Interviewer: The binder covers a stretch of beta strand and the loops around it on a DUF4352 domain-containing protein from Mycobacteriaceae.

The target sequence is: MNRSPTRFGPPLPAGTVLTVLDVDRSGTPDQGYCTAVITDGTTRWTAEGVGGYTPIPPEGVTSLCNLPGPVQFTFLLPDDVVPTALDVTNNGQITVRMVL

The starting binder is a nanobody: QVQLVESGGGLVQAGGSLRLSCAASGRTSRIVVMGWFRQAPGKEREIVGAINLRTDKIYYADSVRGRVTISRDYAQNTVYLQMNSLKPEDTAVYYCAASEFYIINSRYPESYFSYWGQGTQVTVSS

In silico complex, binder last:
Amino acid sequence: MNRSPTRFGPPLPAGTVLTVLDVDRSGTPDQGYCTAVITDGTTRWTAEGVGGYTPIPPEGVTSLCNLPGPVQFTFLLPDDVVPTALDVTNNGQITVRMVL
Amino acid sequence: QVQLVESGGGLVQAGGSLRLSCAASGRTSRIVVMGWFRQAPGKEREIVGAINLRTDKIYYADSVRGRVTISRDYAQNTVYLQMNSLKPEDTAVYYCAASEFYIINSRYPESYFSYWGQGTQVTVSS
């Protein structure tokens, strides 16, 4: 069949797009609180929490840093933003840094 | 509600070319990514490539890189898949798909695509 749900939650705020990526965390701690920040070089956005706008992760991808495997992060960005970098932070320390 | 309609499939000799089209209609203003998937008999559906409609960045799967080109027509809300140097292994149903997500992954998982066409058959004879 053709149509399956990609996320739960309310309609997106006007002028925004849901941005999604999976981050390979190989070699990082698999415990503690993690978050991500994405930037276009001028402005920074913090990843959305689990629930709300967050889509159902693909097979093999988790929403939590205390589980093995890649972690899905989701951001509400203005429609005209193209992000250029992302940092994942575990317990206050950057564990992944990506150029996008 | 978005509708996707593929066209351009058919029978072609090995070494030949085909151009597939995907016309999008309905509430298309929130579509950010369009992609092409294919499913050969007895195999799982796989990505062929995708285009981000806001940045025009294009991804191609390794299995087709160098043989296919994705392009778009802004005025007609249409995305194209030009396939060259076709091989019998390219025989499949080709699906157009669309996502409202700005997808940064290089993998483009099919679960991120909410809208799918019914598919168009491409058959490459030897």

How do they meet?

Designer: Every structure and outcome here comes from computational prediction, with nothing measured in an experiment. Numbering runs sequentially along each chain, without an antibody scheme. The binder's CDR3 loop pairs backbone to backbone with target Leu18 and Val20, with side chains packing alongside, while CDR1 and CDR2 touch nearby.

Interviewer: Which way does affinity move with Arg30Ser, Val32Ile and Phe101Ile in the binder?

Designer: Sharply downward, the prediction says. In CDR1, Arg30 hydrogen-bonds to the backbone of target Thr16, and Val32 grazes target Val17. In CDR3, Phe101 rests against target Thr6, Leu18, Val20 and Pro55. The variant has no reliable placement, and this design alone cannot apportion blame.

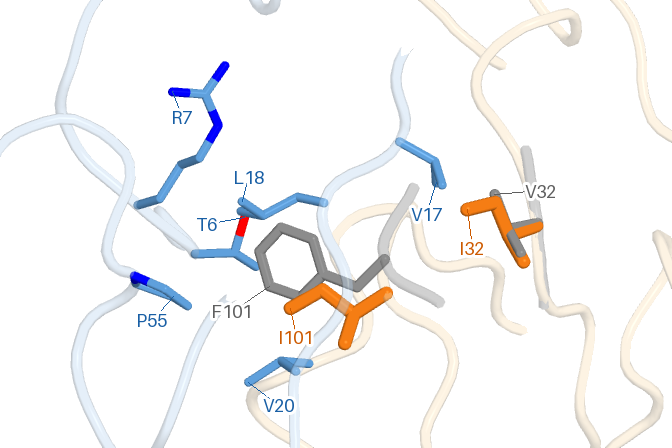
Phe101Ile and Val32Ile overlaid on the earlier pose, with old side chains gray, new ones orange and target residues, including Val17, Leu18 and Pro55, blue. Throughout, dashed lines are the polar contacts of just the one model drawn; the text goes by what most predictions agree on, which may be fewer bonds.

Interviewer: Would Phe101Tyr, Tyr102Ser and Ile104Asp make binding weaker or stronger than the start?

Designer: Much weaker, by prediction. Binder Tyr102 and Ile104 make the backbone pairing, and their side chains together cover target Thr19, Leu21, Pro83 and Leu100. No dependable pose remains. Removing a ring and putting a charge beside leucines could both contribute.

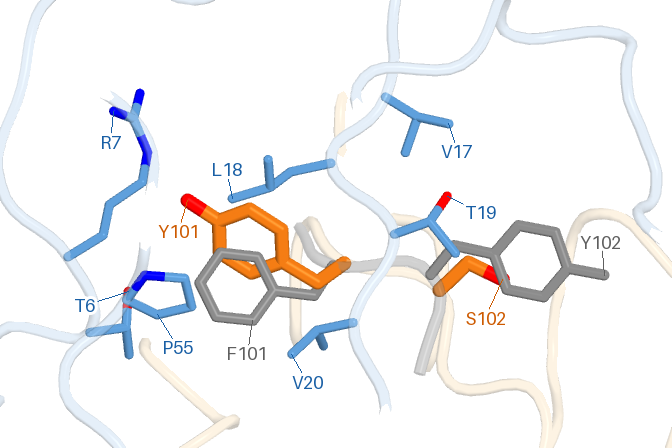
Phe101Tyr and Tyr102Ser on the earlier pose, near target Leu18, Thr19 and Val20.

Interviewer: Does Arg30Ser alone make a weaker binder?

Designer: Yes, predicted binding is weaker. Serine loses the hydrogen bond to target Thr16, probably because it is too short to reach. Binder Phe101 also loses contact with target Thr6.

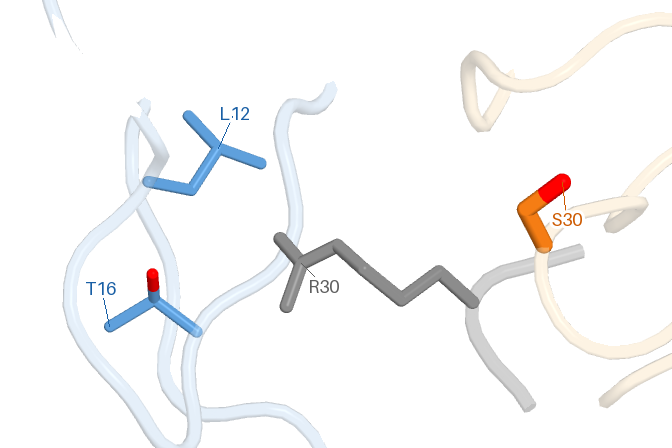
Arg30Ser beside target Leu12 and Thr16.

Interviewer: How does a design with Tyr102Leu, Ile104Arg and Tyr112Gln compare with the start?

Designer: It is expected to underperform badly. Tyr112, also in CDR3, lies against target Val20 and Pro58 and hydrogen-bonds to Asp22 and Gln72. The swaps remove aromatic rings and bring a charge to a hydrophobic patch, but without a credible pose the cause stays uncertain.

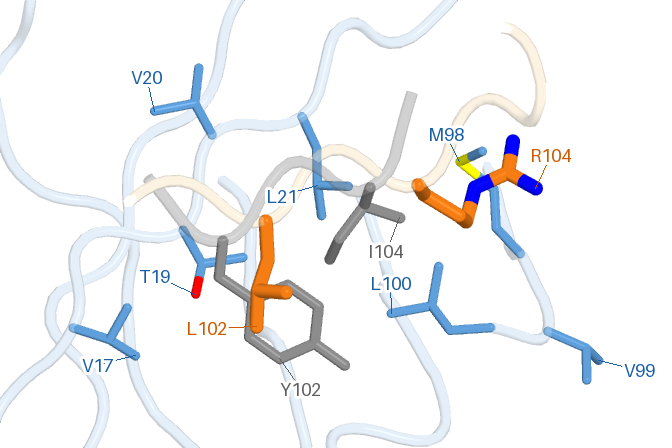
Ile104Arg and Tyr102Leu near target Thr19, Leu21 and Leu100.

Interviewer: What does Phe101Asn do to affinity?

Designer: It lowers predicted affinity greatly, leaving no settled pose. A small polar amide is presumably a poor substitute for a ring lying among target Leu18, Val20 and Pro55.

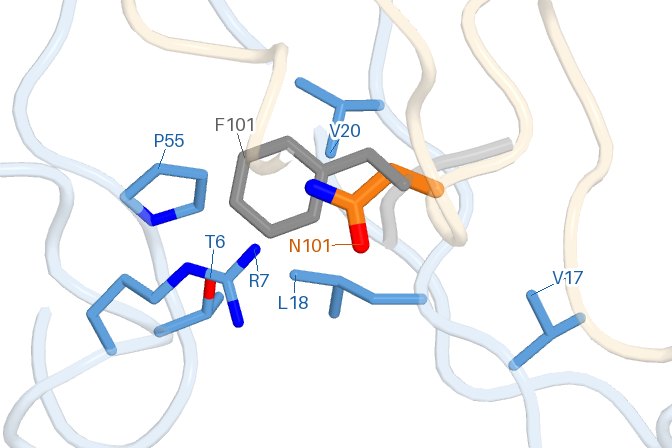
Phe101Asn among target Thr6, Leu18, Val20 and Pro55.

Interviewer: Where does affinity go with Arg54Leu, Thr55Asp and Asn105Thr?

Designer: Far down, as computed. In CDR2, Arg54 hydrogen-bonds to the backbone of target Asp79, and Thr55 touches target Val82. In CDR3, Asn105 meets target Leu21 and hydrogen-bonds to Asp22. The variant cannot be placed reliably. A more negative CDR2 near that Asp79 is one possible reason.

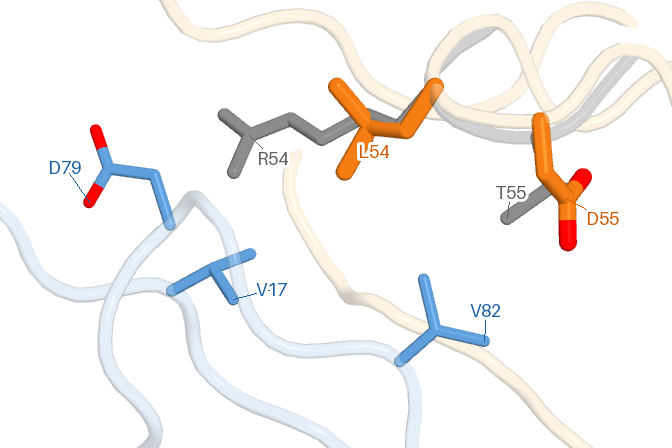
Arg54Leu and Thr55Asp on the earlier pose, near target Val17, Asp79 and Val82.

Interviewer: Would a variant with Phe101Met, Ser111Gln and Tyr112Ile bind more weakly or more strongly?

Designer: Far more weakly in the prediction, with no convincing pose. Binder Ser111 only brushes target Thr6 and Pro58, so I suspect the loss of the rings against target Val20, though the swaps are not separated.

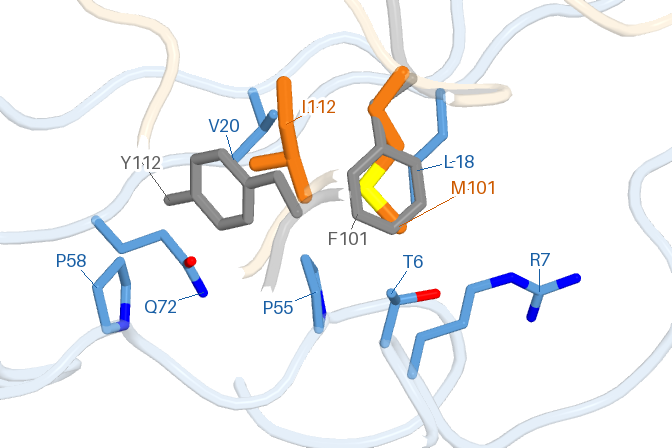
Phe101Met and Tyr112Ile on the earlier pose, near target Val20, Pro55 and Pro58.

Interviewer: Does Tyr112Phe weaken binding?

Designer: Yes, predicted binding is much weaker, and the pose becomes uncertain. Phenylalanine keeps the ring and lacks only the hydroxyl. That suggests the hydrogen bonds to target Asp22 and Gln72 matter here, and that packing alone is insufficient.

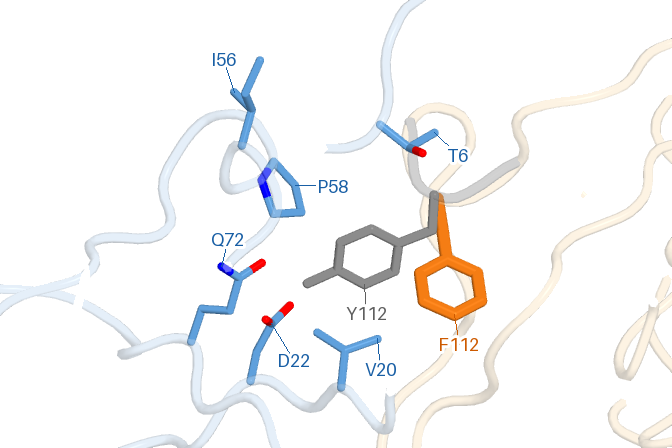
Tyr112Phe on the earlier pose, near target Asp22, Pro58 and Gln72.

Interviewer: How does Phe101Ile by itself compare with the start?

Designer: It is predicted to fall far short, without a trustworthy pose. Isoleucine is hydrophobic too, so the patch around target Leu18 and Pro55 seems to need a particular shape. A chain that branches near the backbone cannot mimic a flat ring.

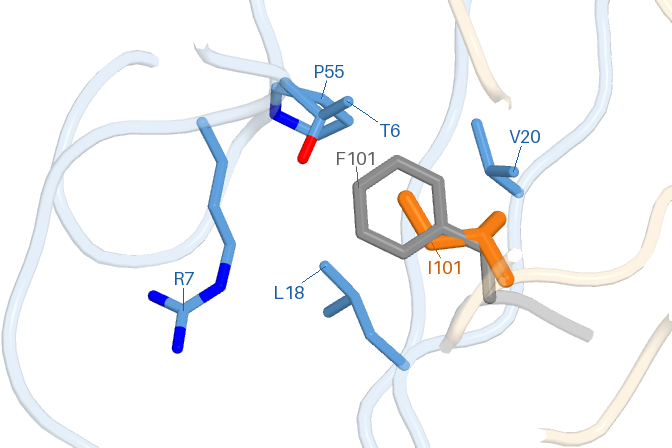
Phe101Ile on the earlier pose, near target Leu18, Val20 and Pro55.

Interviewer: What do Lys57Ser, Asn105Met and Ser111Leu do to affinity?

Designer: They cut computed affinity steeply, and no clear pose emerges. Lys57 in CDR2 only skims target Leu100, and binder Ser111 is similarly peripheral. Methionine cannot reproduce asparagine's hydrogen bonding to target Asp22, which is a plausible but unproven cause.

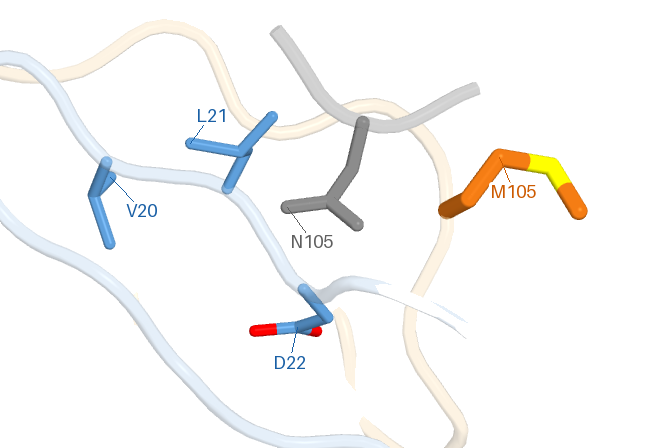
Asn105Met on the earlier pose, beside target Val20, Leu21 and Asp22.

Interviewer: Which direction does affinity take with Arg30Ser, Glu100Ser and Phe101Ile?

Designer: Steeply downward in the model, with the placement unresolved. Glu100 in CDR3 hardly meets target Val17 and Leu18. The other swaps each hurt on their own, so this says little about the glutamate.

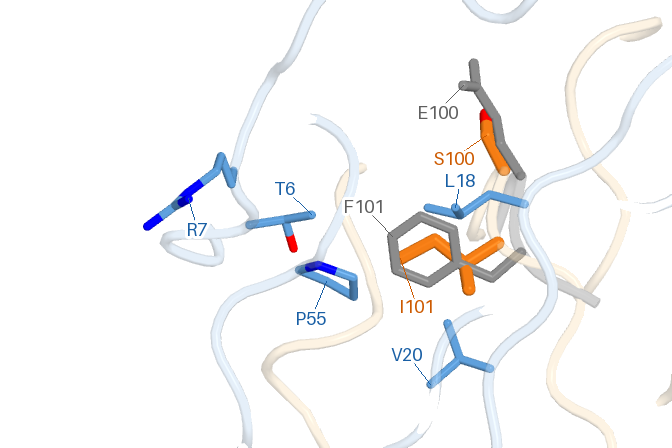
Phe101Ile and Glu100Ser near target Thr6, Leu18 and Val20.

Interviewer: Would Phe101Trp give weaker or stronger binding?

Designer: Much weaker binding is expected, and there is no firm pose. Tryptophan is aromatic but may be too bulky between target Thr6, Leu18, Val20 and Pro55. Taken with asparagine and isoleucine, it suggests a close fit to phenylalanine. The start remains the best design so far.

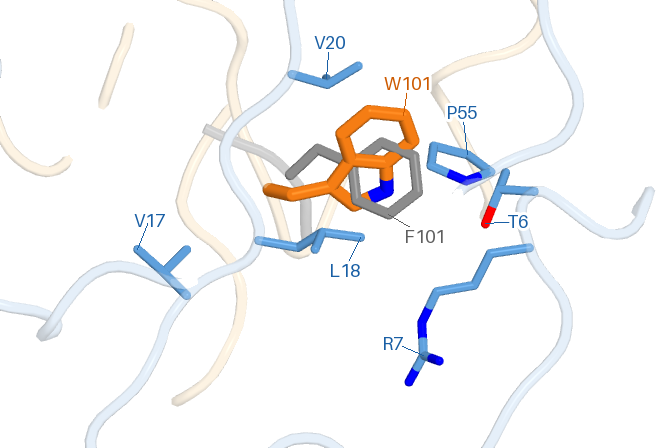
Phe101Trp on the earlier pose, among target Thr6, Leu18, Val20 and Pro55.

Interviewer: Does Pro109Tyr make this a weaker binder?

Designer: No, a stronger one, by prediction. Proline at this CDR3 position touches only target Pro58. Tyrosine keeps that contact, reaches target Val61 and Asp22, and hydrogen-bonds to the aspartate. Binder Arg107, a salt-bridge partner of that aspartate, now packs against it too. The ring seems to cover unused surface while supplying a polar tip. This becomes the best design so far.

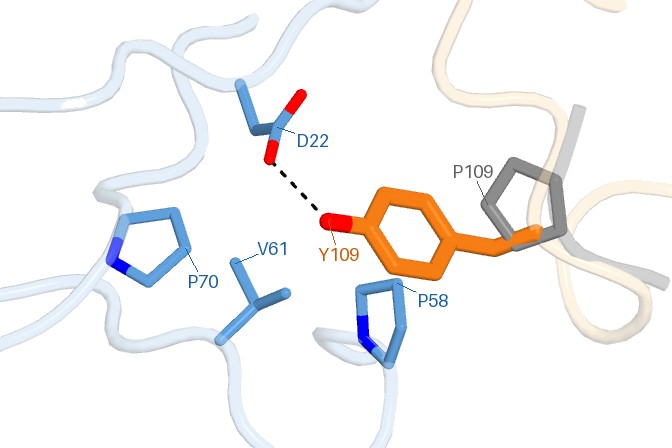
Pro109Tyr beside target Asp22, Pro58 and Val61.

Interviewer: Against that design, how does adding Ile104Thr, Tyr112Asp and Tyr115Trp fare?

Designer: It is predicted to do far worse, with no reliable pose. Before these swaps, binder Ile104 contacts target Thr19 and Leu100, while Tyr115 in CDR3 only grazes target Asn2. Threonine offers less hydrophobic surface, and aspartate at 112 trades the ring on target Val20 and Pro58 for a negative charge near Asp22. Either could hurt.

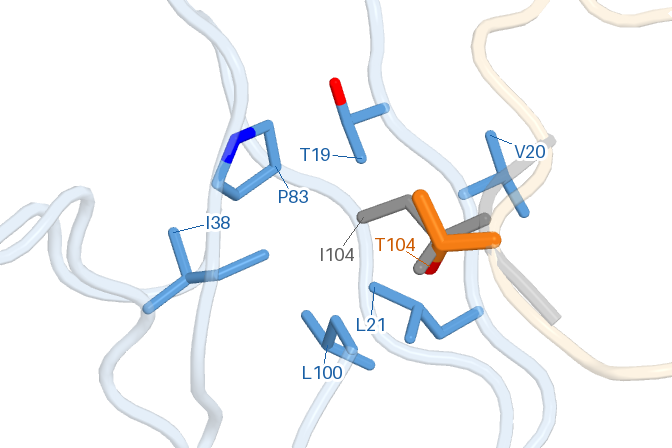
Ile104Thr near target Thr19, Leu21 and Leu100.

Interviewer: What do Asp56Gly, Tyr102His and Ile104Leu do to affinity?

Designer: They raise predicted affinity. Binder Leu104 keeps the contacts with target Thr19 and Leu100 and adds Leu21, which isoleucine no longer packs against in the Pro109Tyr design. Binder His102 gives up target Val17 and Pro83 but holds Thr19, and the backbone pairing survives. Position 56 in CDR2 makes no lasting contact either way. Leucine may fit better, but no swap can be credited alone. All three join Pro109Tyr in the best design so far.

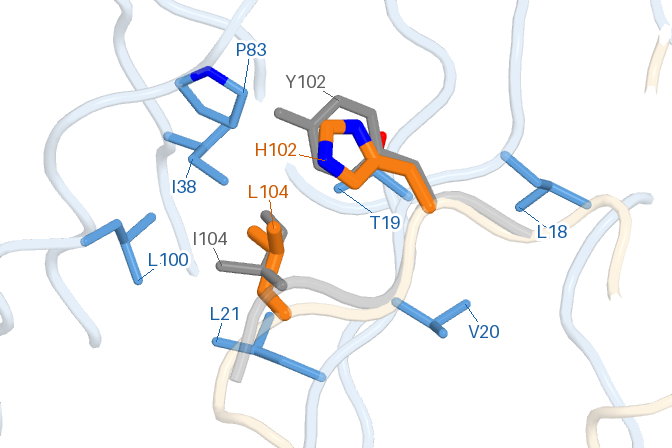
Tyr102His and Ile104Leu along target Leu18, Thr19, Val20 and Leu21.

Interviewer: From there, which way does affinity move with Phe101Thr, His102Trp and Ile103Trp?

Designer: A long way down, as modelled. Binder Trp102 adds target Val17, Val81, Val82 and Pro83. Binder Trp103 rests on target Val20 and Pro55, where isoleucine only brushes the valine. But binder Thr101 loses target Thr6 and Pro55, binder Tyr109 stops packing against target Asp22 and Val61, and binder Tyr112 leaves target Val20. The new bulk apparently fails to make up for those losses.

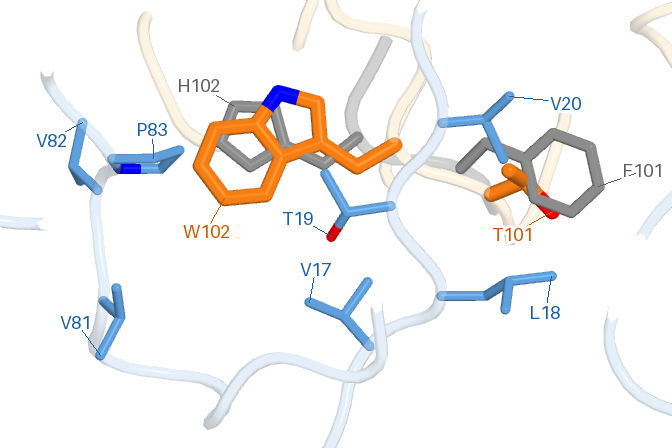
His102Trp and Phe101Thr near target Val17, Leu18, Val20 and Pro83.

Interviewer: Would Tyr109Ile bind more weakly than the best design so far, or more strongly?

Designer: Far more weakly, according to the prediction. Like proline, isoleucine touches only target Pro58, losing Val61 and the hydrogen bond and packing with Asp22. Binder Ser114 also loses a hydrogen bond to target Thr6. Tyrosine's reach, its hydroxyl or both seem to matter.

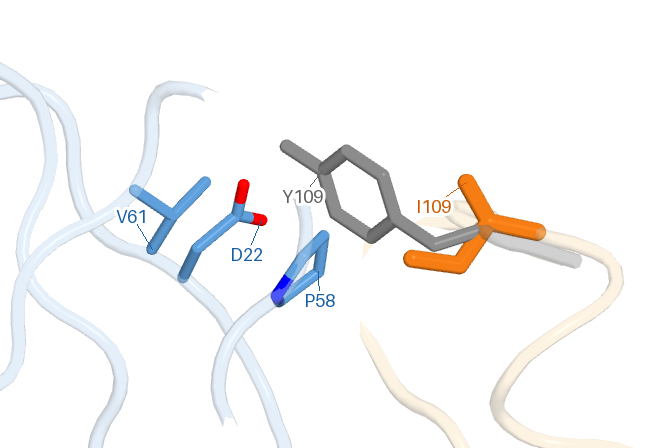
Tyr109Ile beside target Asp22, Pro58 and Val61.

Interviewer: Do His102Phe, Asn105His and Tyr109Val weaken the binder?

Designer: Yes, computed binding is much weaker. Binder Phe102 gains target Val17, Val82 and Pro83. However, binder His105 scarcely reaches target Leu21 and Asp22, losing asparagine's bond to the aspartate's backbone, and binder Val109 retains only target Pro58. The looser hold around the aspartate probably outweighs the added packing.

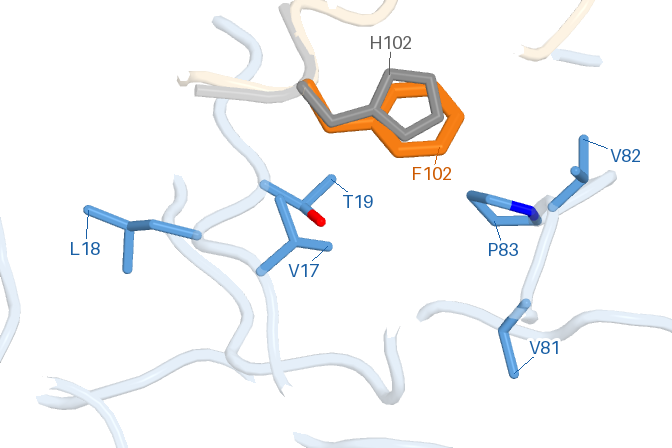
His102Phe near target Val17, Thr19, Val82 and Pro83.

Interviewer: Which design is best overall?

Designer: The one carrying Asp56Gly, Tyr102His, Ile104Leu and Pro109Tyr. It is predicted to bind far better than the start, and its interface is modelled with confidence.

Its sequence is: QVQLVESGGGLVQAGGSLRLSCAASGRTSRIVVMGWFRQAPGKEREIVGAINLRTGKIYYADSVRGRVTISRDYAQNTVYLQMNSLKPEDTAVYYCAASEFHILNSRYYESYFSYWGQGTQVTVSS

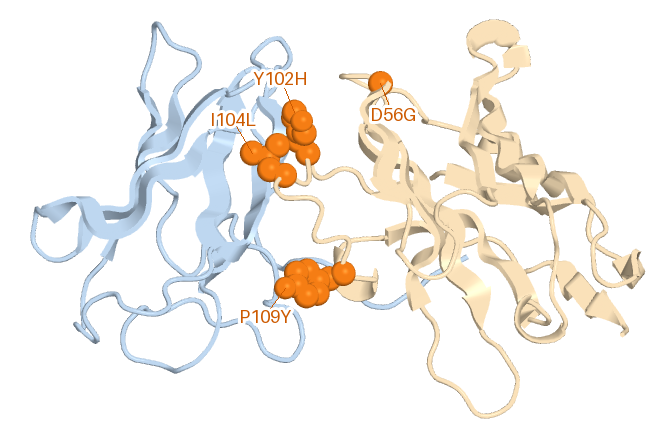
The whole final complex, with the target pale blue, the binder pale orange and side chains that differ from the start as orange spheres.

Interviewer: What does this target want from a binder?

Designer: The predictions favor a CDR3 whose positions 102 and 104 pair with the backbone of target Leu18 and Val20. Histidine and leucine serve there together, with the leucine covering target Thr19, Leu21 and Leu100. They favor phenylalanine at binder 101 for the hydrophobic patch by target Pro55, and tyrosines at binder 109 and 112, with rings against target Pro58 and hydroxyls reaching Asp22 and Gln72. Binder Arg30 helps at the backbone of target Thr16. Binder Asn105 and Arg107 around target Asp22, and binder Arg54 by target Asp79, look worth keeping, though none is tested alone.

The predictions argue against a smaller, branched or bulkier residue at 101, against dropping the hydroxyl at 112, and against short aliphatic side chains at 109. Extra packing from a large ring at 102 does not rescue designs that give up these anchors.